# Nanobody variants against a DUF3303 domain-containing protein

A phenylalanine stands out from a helix of the target, a DUF3303 domain-containing protein, with acidic residues on either side. The starting nanobody surrounds its ring with side chains from the framework and all three binding loops (CDRs). Every structure and outcome here is a computational prediction, and no binding has been measured.

Target: MSLMDALFYWLQMKWVSSAHPDDEAARETLLFFAQILSEDHGLTSFEVSSMDAGKVHVTYLKFDGSSRTVWFDREAVEQLNREMFGSPDNGNDDSDEAEEEETV

Starting nanobody: EVQLLESGGGEVQPGGSLRLSCAASGFDISKSLMSWYRQAPGKQREWVSVISKQGGTFYAESVKGRFTISRDNAKNTLYLQMSSLRAEDTAVYYCAKSTFSRSGSERYWGQGTLVTVKP

In silico complex, binder last:
């Protein structure tokens, strides 16, 4: 599983757990993806650094001290919570993957 | 003490199916977050699937729709049903138990079972 995929799963569960703070299964799954990020991908910190109507930015720090900021589509991050707990409103099936910009 | 023993690995043709088992001892599998990982030759170990204490399941994108995690609490056994197998699924598969406490998190590993998908 790539770092971007692990960050995305962590974000999805962060959203679910925040919206449903008494859901023990959601909290446990959030901690599981945090374990993968720290133990398998070598991150020493990772946090949502900013958010707007369309994007969620995550800044993370690796064990070597390097820092990176990446972004995810906000609708995609929110989609799991809607599927688990939200309305069956079928107007918006946003399954778009997170966009990465290549920089040289 | 926590012990995990995987079995059910073997050789299979592309498109084939296998069911892996992980016999747990020293703890109650129904009260633990359980997961499967795999390690292909020359690669880092990667997460495959997870089942929470309450039965919620999640899958890595590469296996979603092809693999199913489950457990039998009466037998204290975790399963991974694999179907539509591909050459890229060739790996040693490990089950794991994760614990999360105020003092930190821990992860306990099995010995692994080899799955080989013939080209």
């Amino acid at each position: 599983m790539s770092l971007m995929d692990a960050l995305f799963y962590w974000l999805q569960m962060k959203w679910v757990s925040s919206a449903h703070p008494d859901d023990e299964a959601a909290r446990e799954t959030l901690l599981f993806f945090a374990q993968i990020l720290s133990e398998d991908h070598g991150l020493t910190s990772f946090e949502v650094s900013s958010m707007d109507a369309g994007k969620v930015h995550v800044t993370y720090l690796k064990f070597d001290g390097s820092s990176r900021t990446v972004w995810f589509d906000r609708e995609a991050v929110e989609q799991l919570n809607r599927e688990m707990f939200g309305s069956p409103d079928n107007g918006n099936d946003d399954s778009d993957e997170a966009e990465e910009e290549e920089t040289v | 003490e926590v012990q995990l023993l995987e079995s059910g690995g073997g050789e299979v043709q592309p498109g084939g199916s296998l069911r892996l088992s992980c016999a747990a001892s020293g703890f109650d599998i129904s009260k633990s977050l359980m997961s499967w990982y795999r390690q292909a030759p020359g690669k880092q170990r990667e997460w495959v699937s997870v089942i929470s204490k309450q039965g919620g399941t999640f899958y890595a994108e590469s296996v979603k729709g092809r693999f199913t995690i489950s457990r039998d609490n009466a037998k204290n056994t975790l399963y991974l049903q694999m179907s539509s197998l591909r050459a890229e699924d060739t790996a040693v598969y490990y089950c794991a138990k994760s614990t999360f406490s105020r003092s930190g998190s821990e992860r306990y590993w099995g010995q692994g079972t080899l799955v080989t998908v013939k080209p």

Numbering is sequential along each chain, rather than by an antibody scheme, and the phenylalanine is target Phe32. Each round edits the running best, initially the starting nanobody.

## Round 1: p.Leu33Asp + p.Lys53Asn

Binder Leu33 in CDR1 rests against target Glu28 and Phe32. Lys53 in CDR2 also touches Glu28 and hydrogen-bonds to it through its backbone. The variant ranks far lower, with no reliable placement. Aspartate may be repelled by Glu28, although the edits cannot be separated.

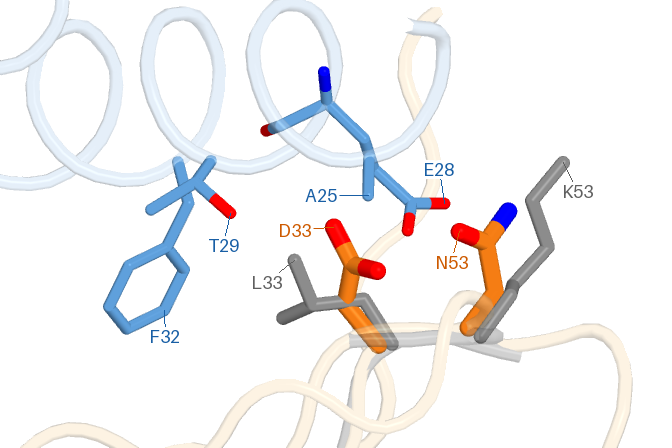
Edits p.Leu33Asp + p.Lys53Asn are overlaid on the earlier pose near target Glu28 and Phe32, with old side chains gray, new ones orange and target residues blue. In every panel, a dashed line is a polar contact in that particular model; the text follows the consensus of the predictions, so the two can differ.

## Round 2: p.Ser98Gln

Binder Ser98 in CDR3 hydrogen-bonds to target Gln35. Glutamine here is predicted to be strongly deleterious. The binding geometry becomes uncertain, perhaps because a longer side chain lacks room.

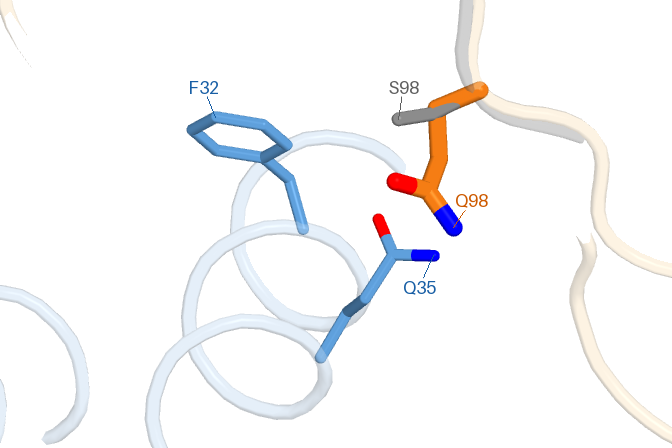
Edit p.Ser98Gln is overlaid on the earlier pose beside target Phe32 and Gln35.

## Round 3: p.Leu33Arg

Arginine replaces the binder leucine lying against target Glu28 and Phe32. The variant greatly underperforms in silico and finds no dependable pose. Arginine could in principle pair with Glu28, but a compact hydrocarbon probably suits the neighbouring ring better.

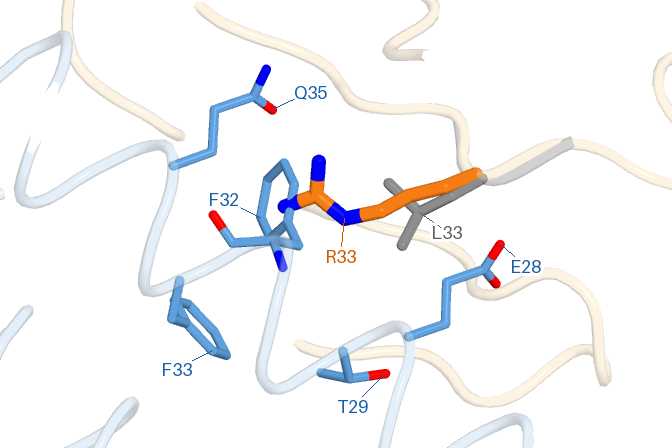
Edit p.Leu33Arg is superimposed on the earlier pose near target Glu28 and Phe32.

## Round 4: p.Phe58Asn

Binder Phe58 in CDR2 nestles among target Met13, Thr29 and Leu80. The asparagine variant is expected to be a much weaker binder. Its placement is unresolved, and a small amide likely cannot cover this mostly nonpolar patch.

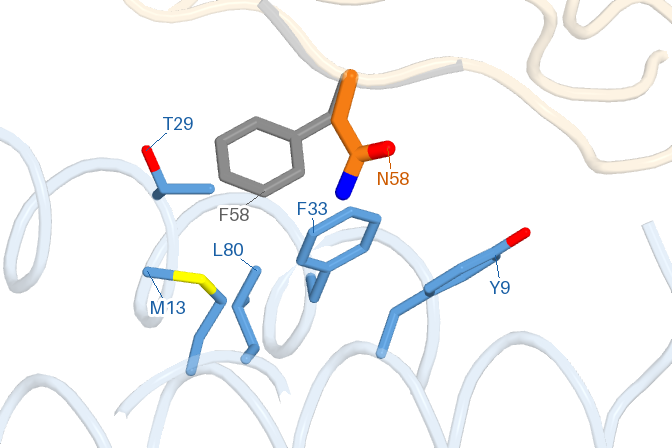
Edit p.Phe58Asn appears on the earlier pose among target Met13, Thr29 and Leu80.

## Round 5: p.Ser105Pro + p.Arg107Gln

In CDR3, Ser105 grazes target Gln35 and Glu39, while Arg107 leans on Gln35 and forms salt bridges with target Glu39 and Asp40. The modelled interface deteriorates sharply, leaving no trustworthy pose. Lost charge pairing, proline's backbone restriction or both could be responsible.

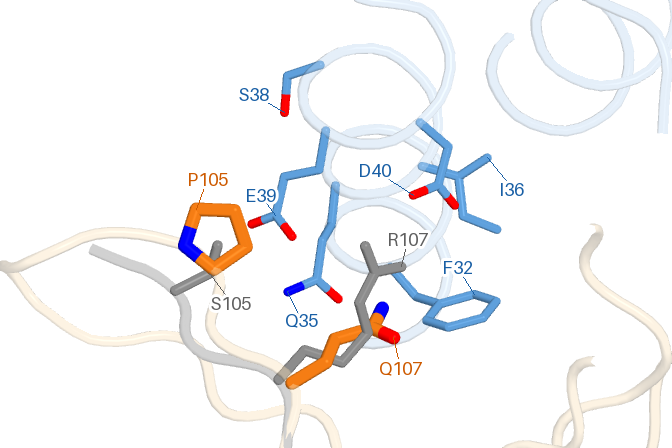
Edits p.Ser105Pro + p.Arg107Gln appear on the earlier pose near target Gln35, Glu39 and Asp40.

## Round 6: p.Leu33Phe + p.Ser98Thr

Both edits add bulk, where binder Leu33 meets target Glu28 and Phe32 and where binder Ser98 bonds to target Gln35. The pair ranks far lower and cannot be placed reliably. Crowding at either position is plausible.

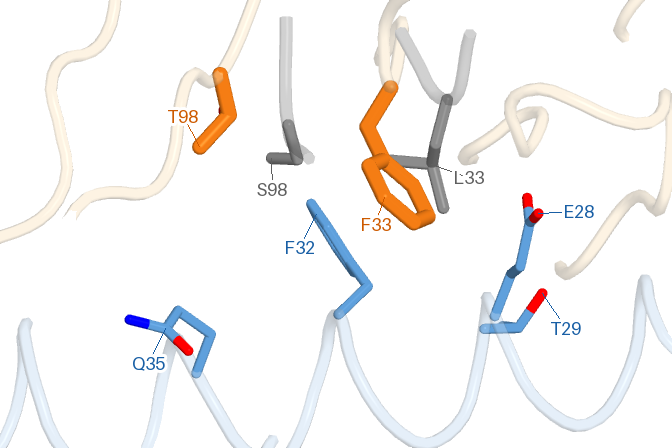
Edits p.Leu33Phe + p.Ser98Thr are shown with target Glu28, Phe32 and Gln35.

## Round 7: p.Gln54Arg

Binder Gln54 in CDR2 sits against target Ala25. The arginine variant outperforms the start in silico and becomes the running best.

Arg54 keeps the Ala25 contact and adds a salt bridge to target Asp23. Binder Lys53 now pairs with target Glu24, and binder Leu33 reaches target Thr29. Hydrogen bonds from binder Lys53, Glu61 and Ser98 to target Glu28, Tyr9 and Gln35, respectively, disappear. Charge pairing along this acidic edge may outweigh those losses.

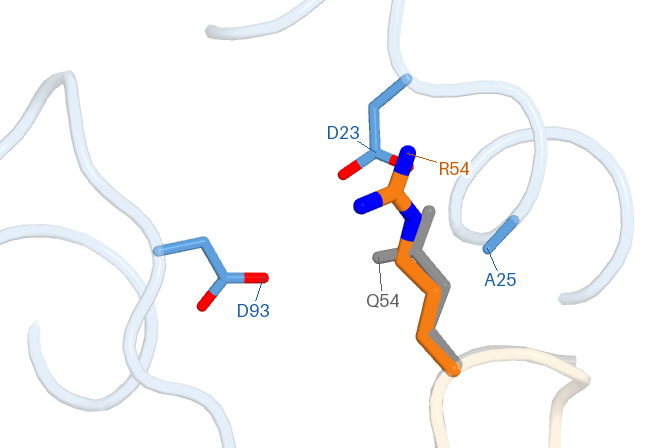
Edit p.Gln54Arg is shown near target Asp23 and Ala25, with the old binder overlaid on the new pose.

## Round 8: p.Arg54Trp + p.Ser98Ala

Binder Arg54 pairs with target Asp23 and touches Ala25, while binder Ser98 now only brushes target Phe32. Together the edits are predicted to be highly deleterious. No clear pose emerges; exchanging a salt bridge for a bulky ring may contribute, as may losing the serine hydroxyl.

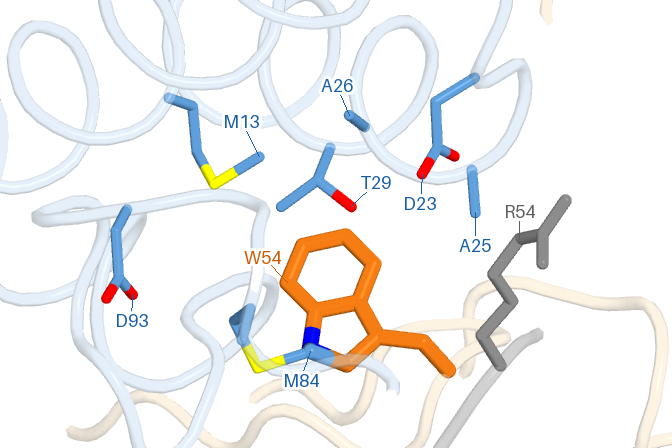
Edit p.Arg54Trp is shown with target Asp23, Ala25 and Met84.

## Round 9: p.Gly56Tyr + p.Phe100Tyr

Gly56 in CDR2 has no consistent target contact, and Phe100 in CDR3 lies across target Glu28, Leu31 and Phe32. The modelled interface improves, and both edits join the running best.

Binder Tyr56 reaches target Met84, while Tyr100 retains the ring's contacts and hydrogen-bonds to target Gln35. The added packing, the polar contact or both may account for the gain.

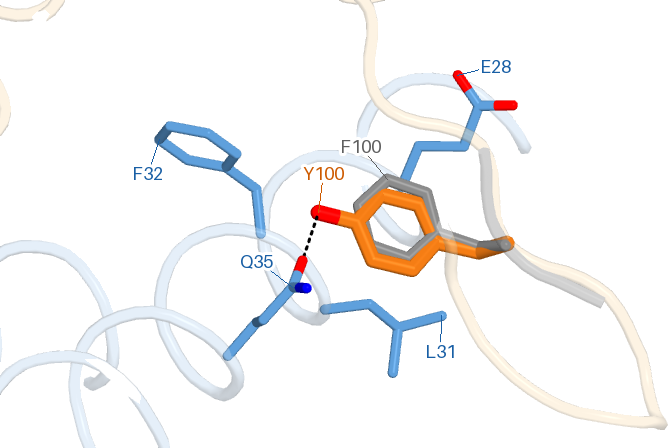
Edit p.Phe100Tyr is shown among target Glu28, Leu31, Phe32 and Gln35.

## Round 10: p.Leu33Phe + p.Arg107Asn

Binder Leu33 contacts target Glu28, Thr29 and Phe32, and binder Arg107 pairs with target Glu39. This variant ranks far below the running best.

Phe33 keeps leucine's partners, but Asn107 has no lasting contact. The nanobody shifts: its Ser52 and Tyr56 gain contacts, while its Ser35 and Trp47 lose target Phe32, and Trp47 also loses target Phe33. The larger ring may displace this central packing.

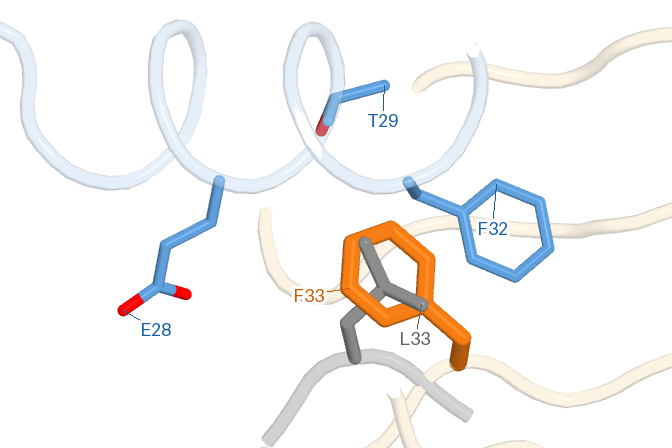
Edit p.Leu33Phe is shown against target Glu28, Thr29 and Phe32.

## Round 11: p.Leu33Arg + p.Arg107Gln

These edits add a charge where binder Leu33 meets target Glu28, Thr29 and Phe32, and remove the one facing target Glu39. A much weaker binder is expected. Its pose is uncertain, consistent with the effect of p.Leu33Arg alone.

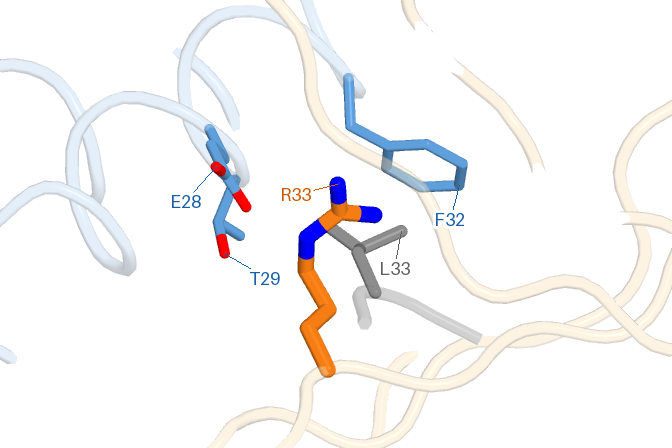
Edit p.Leu33Arg is shown beside target Glu28, Thr29 and Phe32.

## Round 12: p.Arg107Asn

Only binder Arg107, the salt-bridge partner of target Glu39, changes. The variant underperforms in silico. Asn107 merely skims target Gln35, and although binder Arg54 gains packing against target Asp23, the lost charge pair probably matters more. The larger drop in round 10 suggests that p.Leu33Phe carries its own cost.

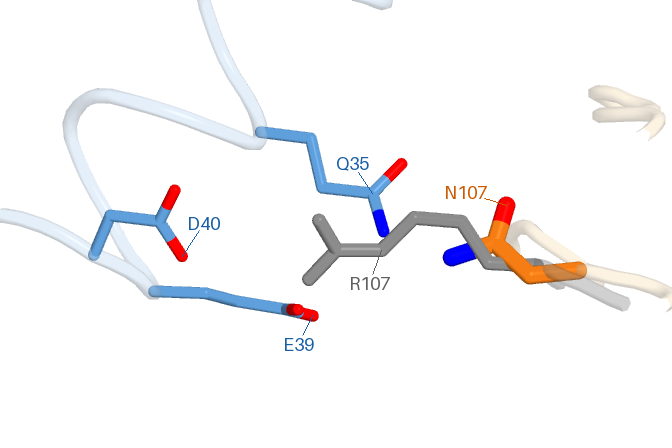
Edit p.Arg107Asn is shown near target Gln35, Glu39 and Asp40.

## Round 13: p.Leu33Tyr + p.Tyr56Trp

Larger side chains replace binder Leu33, against target Glu28, Thr29 and Phe32, and binder Tyr56, against target Met84. The modelled interface deteriorates severely. With no credible pose, contacts cannot show which edit is responsible.

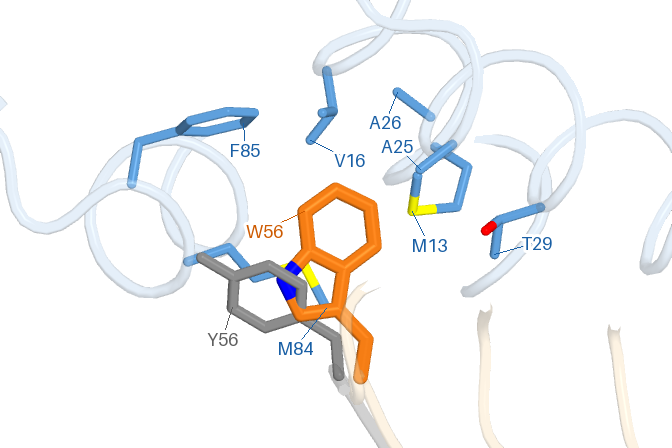
Edit p.Tyr56Trp is shown with target Met13, Met84 and Phe85.

## Round 14: p.Leu33Tyr

Tyrosine alone replaces the binder leucine facing target Glu28, Thr29 and Phe32. It ranks far lower, without a settled pose. The ring is probably too large here. This edit could suffice to explain round 13, leaving the effect of Trp56 unknown.

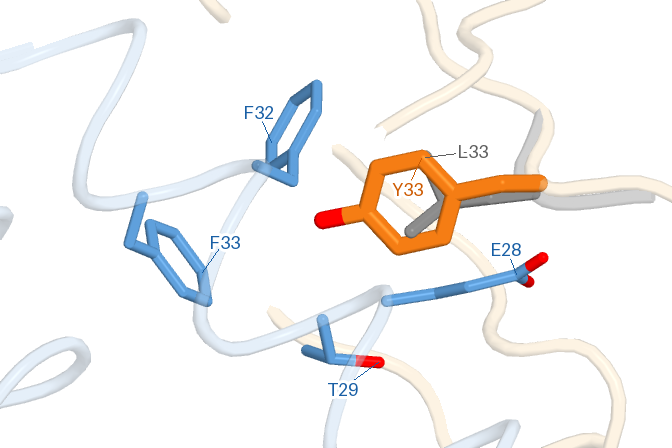
Edit p.Leu33Tyr is overlaid on the earlier pose beside target Glu28, Thr29 and Phe32.

## Round 15: p.Tyr56Phe + p.Ser105Leu

Binder Tyr56 touches target Met84, and binder Ser105 now hydrogen-bonds to target Gln35. The combination is predicted to be deleterious. Phe56 retains Met84, but Leu105 only rests against Gln35. Binder Tyr100 also loses its bond to Gln35, and binder Leu33 loses target Glu28. Depriving Gln35 of polar partners is a plausible cause, though neither edit is isolated.

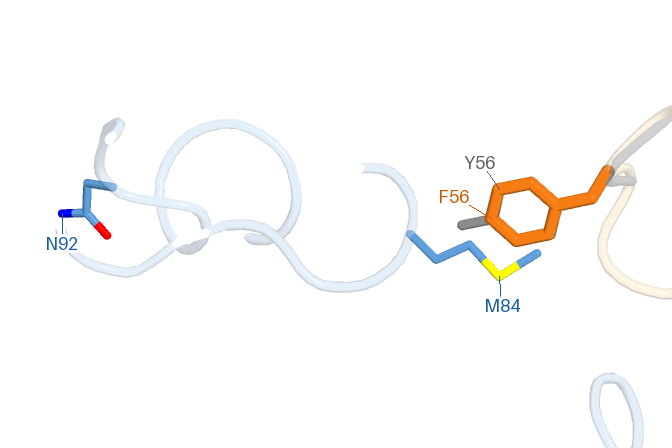
Edit p.Tyr56Phe is shown near target Met84 and Asn92.

## Round 16: p.Ser52His + p.Arg54Ser

In CDR2, Ser52 lightly touches target Thr29, while Arg54 pairs with target Asp23 and lies against Phe85. The variant underperforms by a wide margin in silico.

His52 contacts target Ala25 and hydrogen-bonds to Glu28, whereas Ser54 hardly reaches Ala25. Binder Leu33 and Tyr100 lose Glu28, and binder Lys53 loses Ala25. Histidine may gain its contacts at its neighbours' expense.

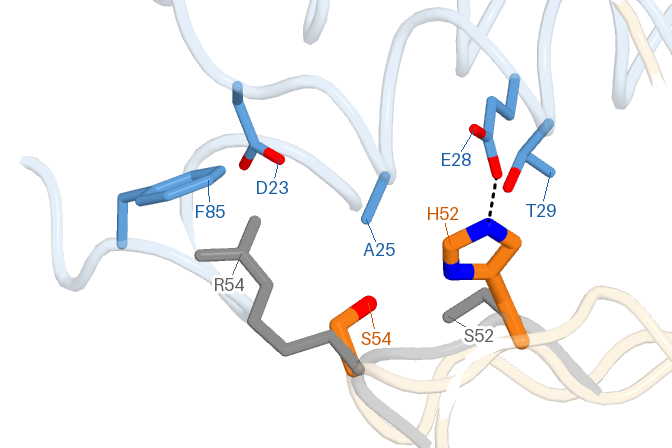
Edits p.Ser52His + p.Arg54Ser are shown with target Asp23, Ala25, Glu28 and Thr29.

## Round 17: p.Ser52Asn + p.Arg54Ser

Binder Ser52, just within reach of target Thr29, becomes asparagine, and serine again replaces the arginine engaging target Asp23 and Phe85. The variant is expected to be a stronger binder and becomes the running best.

Asn52 hydrogen-bonds to Thr29, while Ser54 only grazes target Ala25. The contrast with round 16 comes from position 52, where a modest amide seems to fit without disturbing its neighbours. The Asp23 salt bridge appears dispensable in this setting.

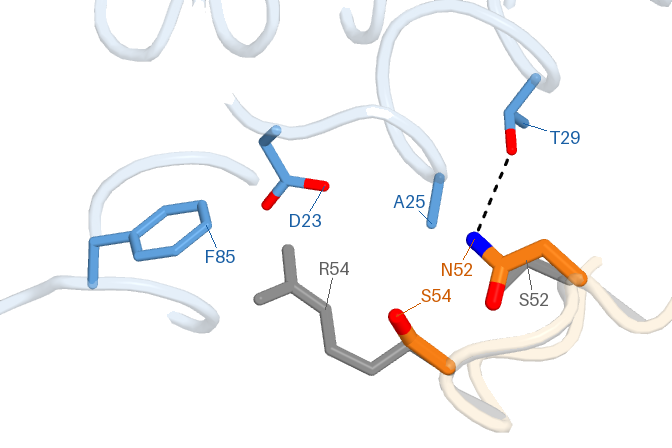
Edits p.Ser52Asn + p.Arg54Ser are shown with target Asp23, Ala25, Thr29 and Phe85.

## Round 18: p.Phe58Asn + p.Ser98Asp

Binder Phe58 now contacts target Tyr9, Met13, Thr29, Phe33 and Leu80, and binder Ser98 brushes target Phe32. The variant ranks far lower and has no convincing placement. Losing the ring may be enough, as in round 4, and a charge near Phe32 could add to the cost.

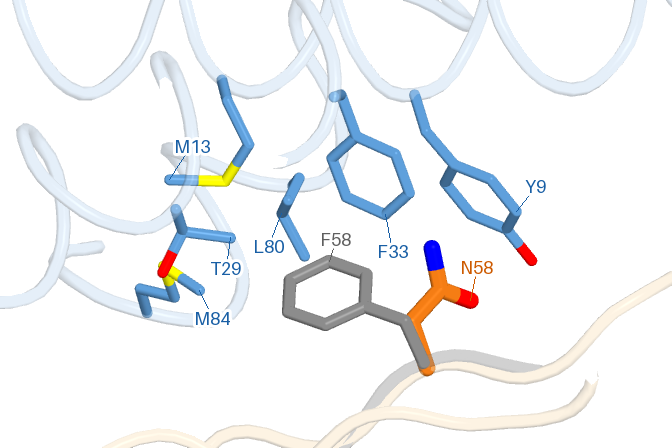
Edit p.Phe58Asn is overlaid on the earlier pose among target Tyr9, Met13, Phe33 and Leu80.

## The resulting design

The overall best comes from round 17 and ranks far higher than the start. It carries p.Ser52Asn + p.Gln54Ser + p.Gly56Tyr + p.Phe100Tyr, and its interface is predicted with confidence.

Final nanobody: EVQLLESGGGEVQPGGSLRLSCAASGFDISKSLMSWYRQAPGKQREWVSVINKSGYTFYAESVKGRFTISRDNAKNTLYLQMSSLRAEDTAVYYCAKSTYSRSGSERYWGQGTLVTVKP

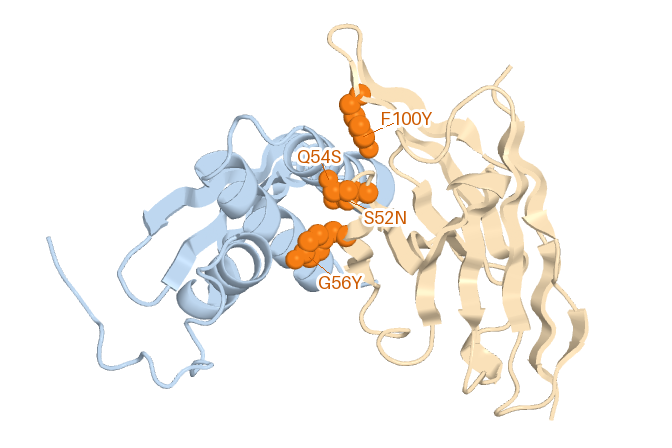
The final complex shows the target in pale blue and the binder in pale orange, with side chains that differ from the start as orange spheres.

## What this target wants from a binder

The predictions favor close packing around target Phe32, supplied by binder Leu33, Ser35, Trp47, Val50 and Tyr100, alongside the aromatic binder Phe58 on the patch around target Met13 and Leu80. Tyrosines at binder positions 56 and 100 are favored as a pair, reaching target Met84 and Gln35.

Around that core, they favor matched polar groups: binder Asn52 for target Thr29, binder Arg107 for target Glu39, and probably hydroxyls near target Gln35. Binder Lys53 pairs with target Glu24, while position 54 accommodates arginine or, alongside Asn52, serine.

The predictions argue against charged or aromatic replacements for binder Leu33, asparagine at 58, histidine at 52 and removing the charge at 107. Binder Ser98 is also best retained, although only glutamine is tested there alone.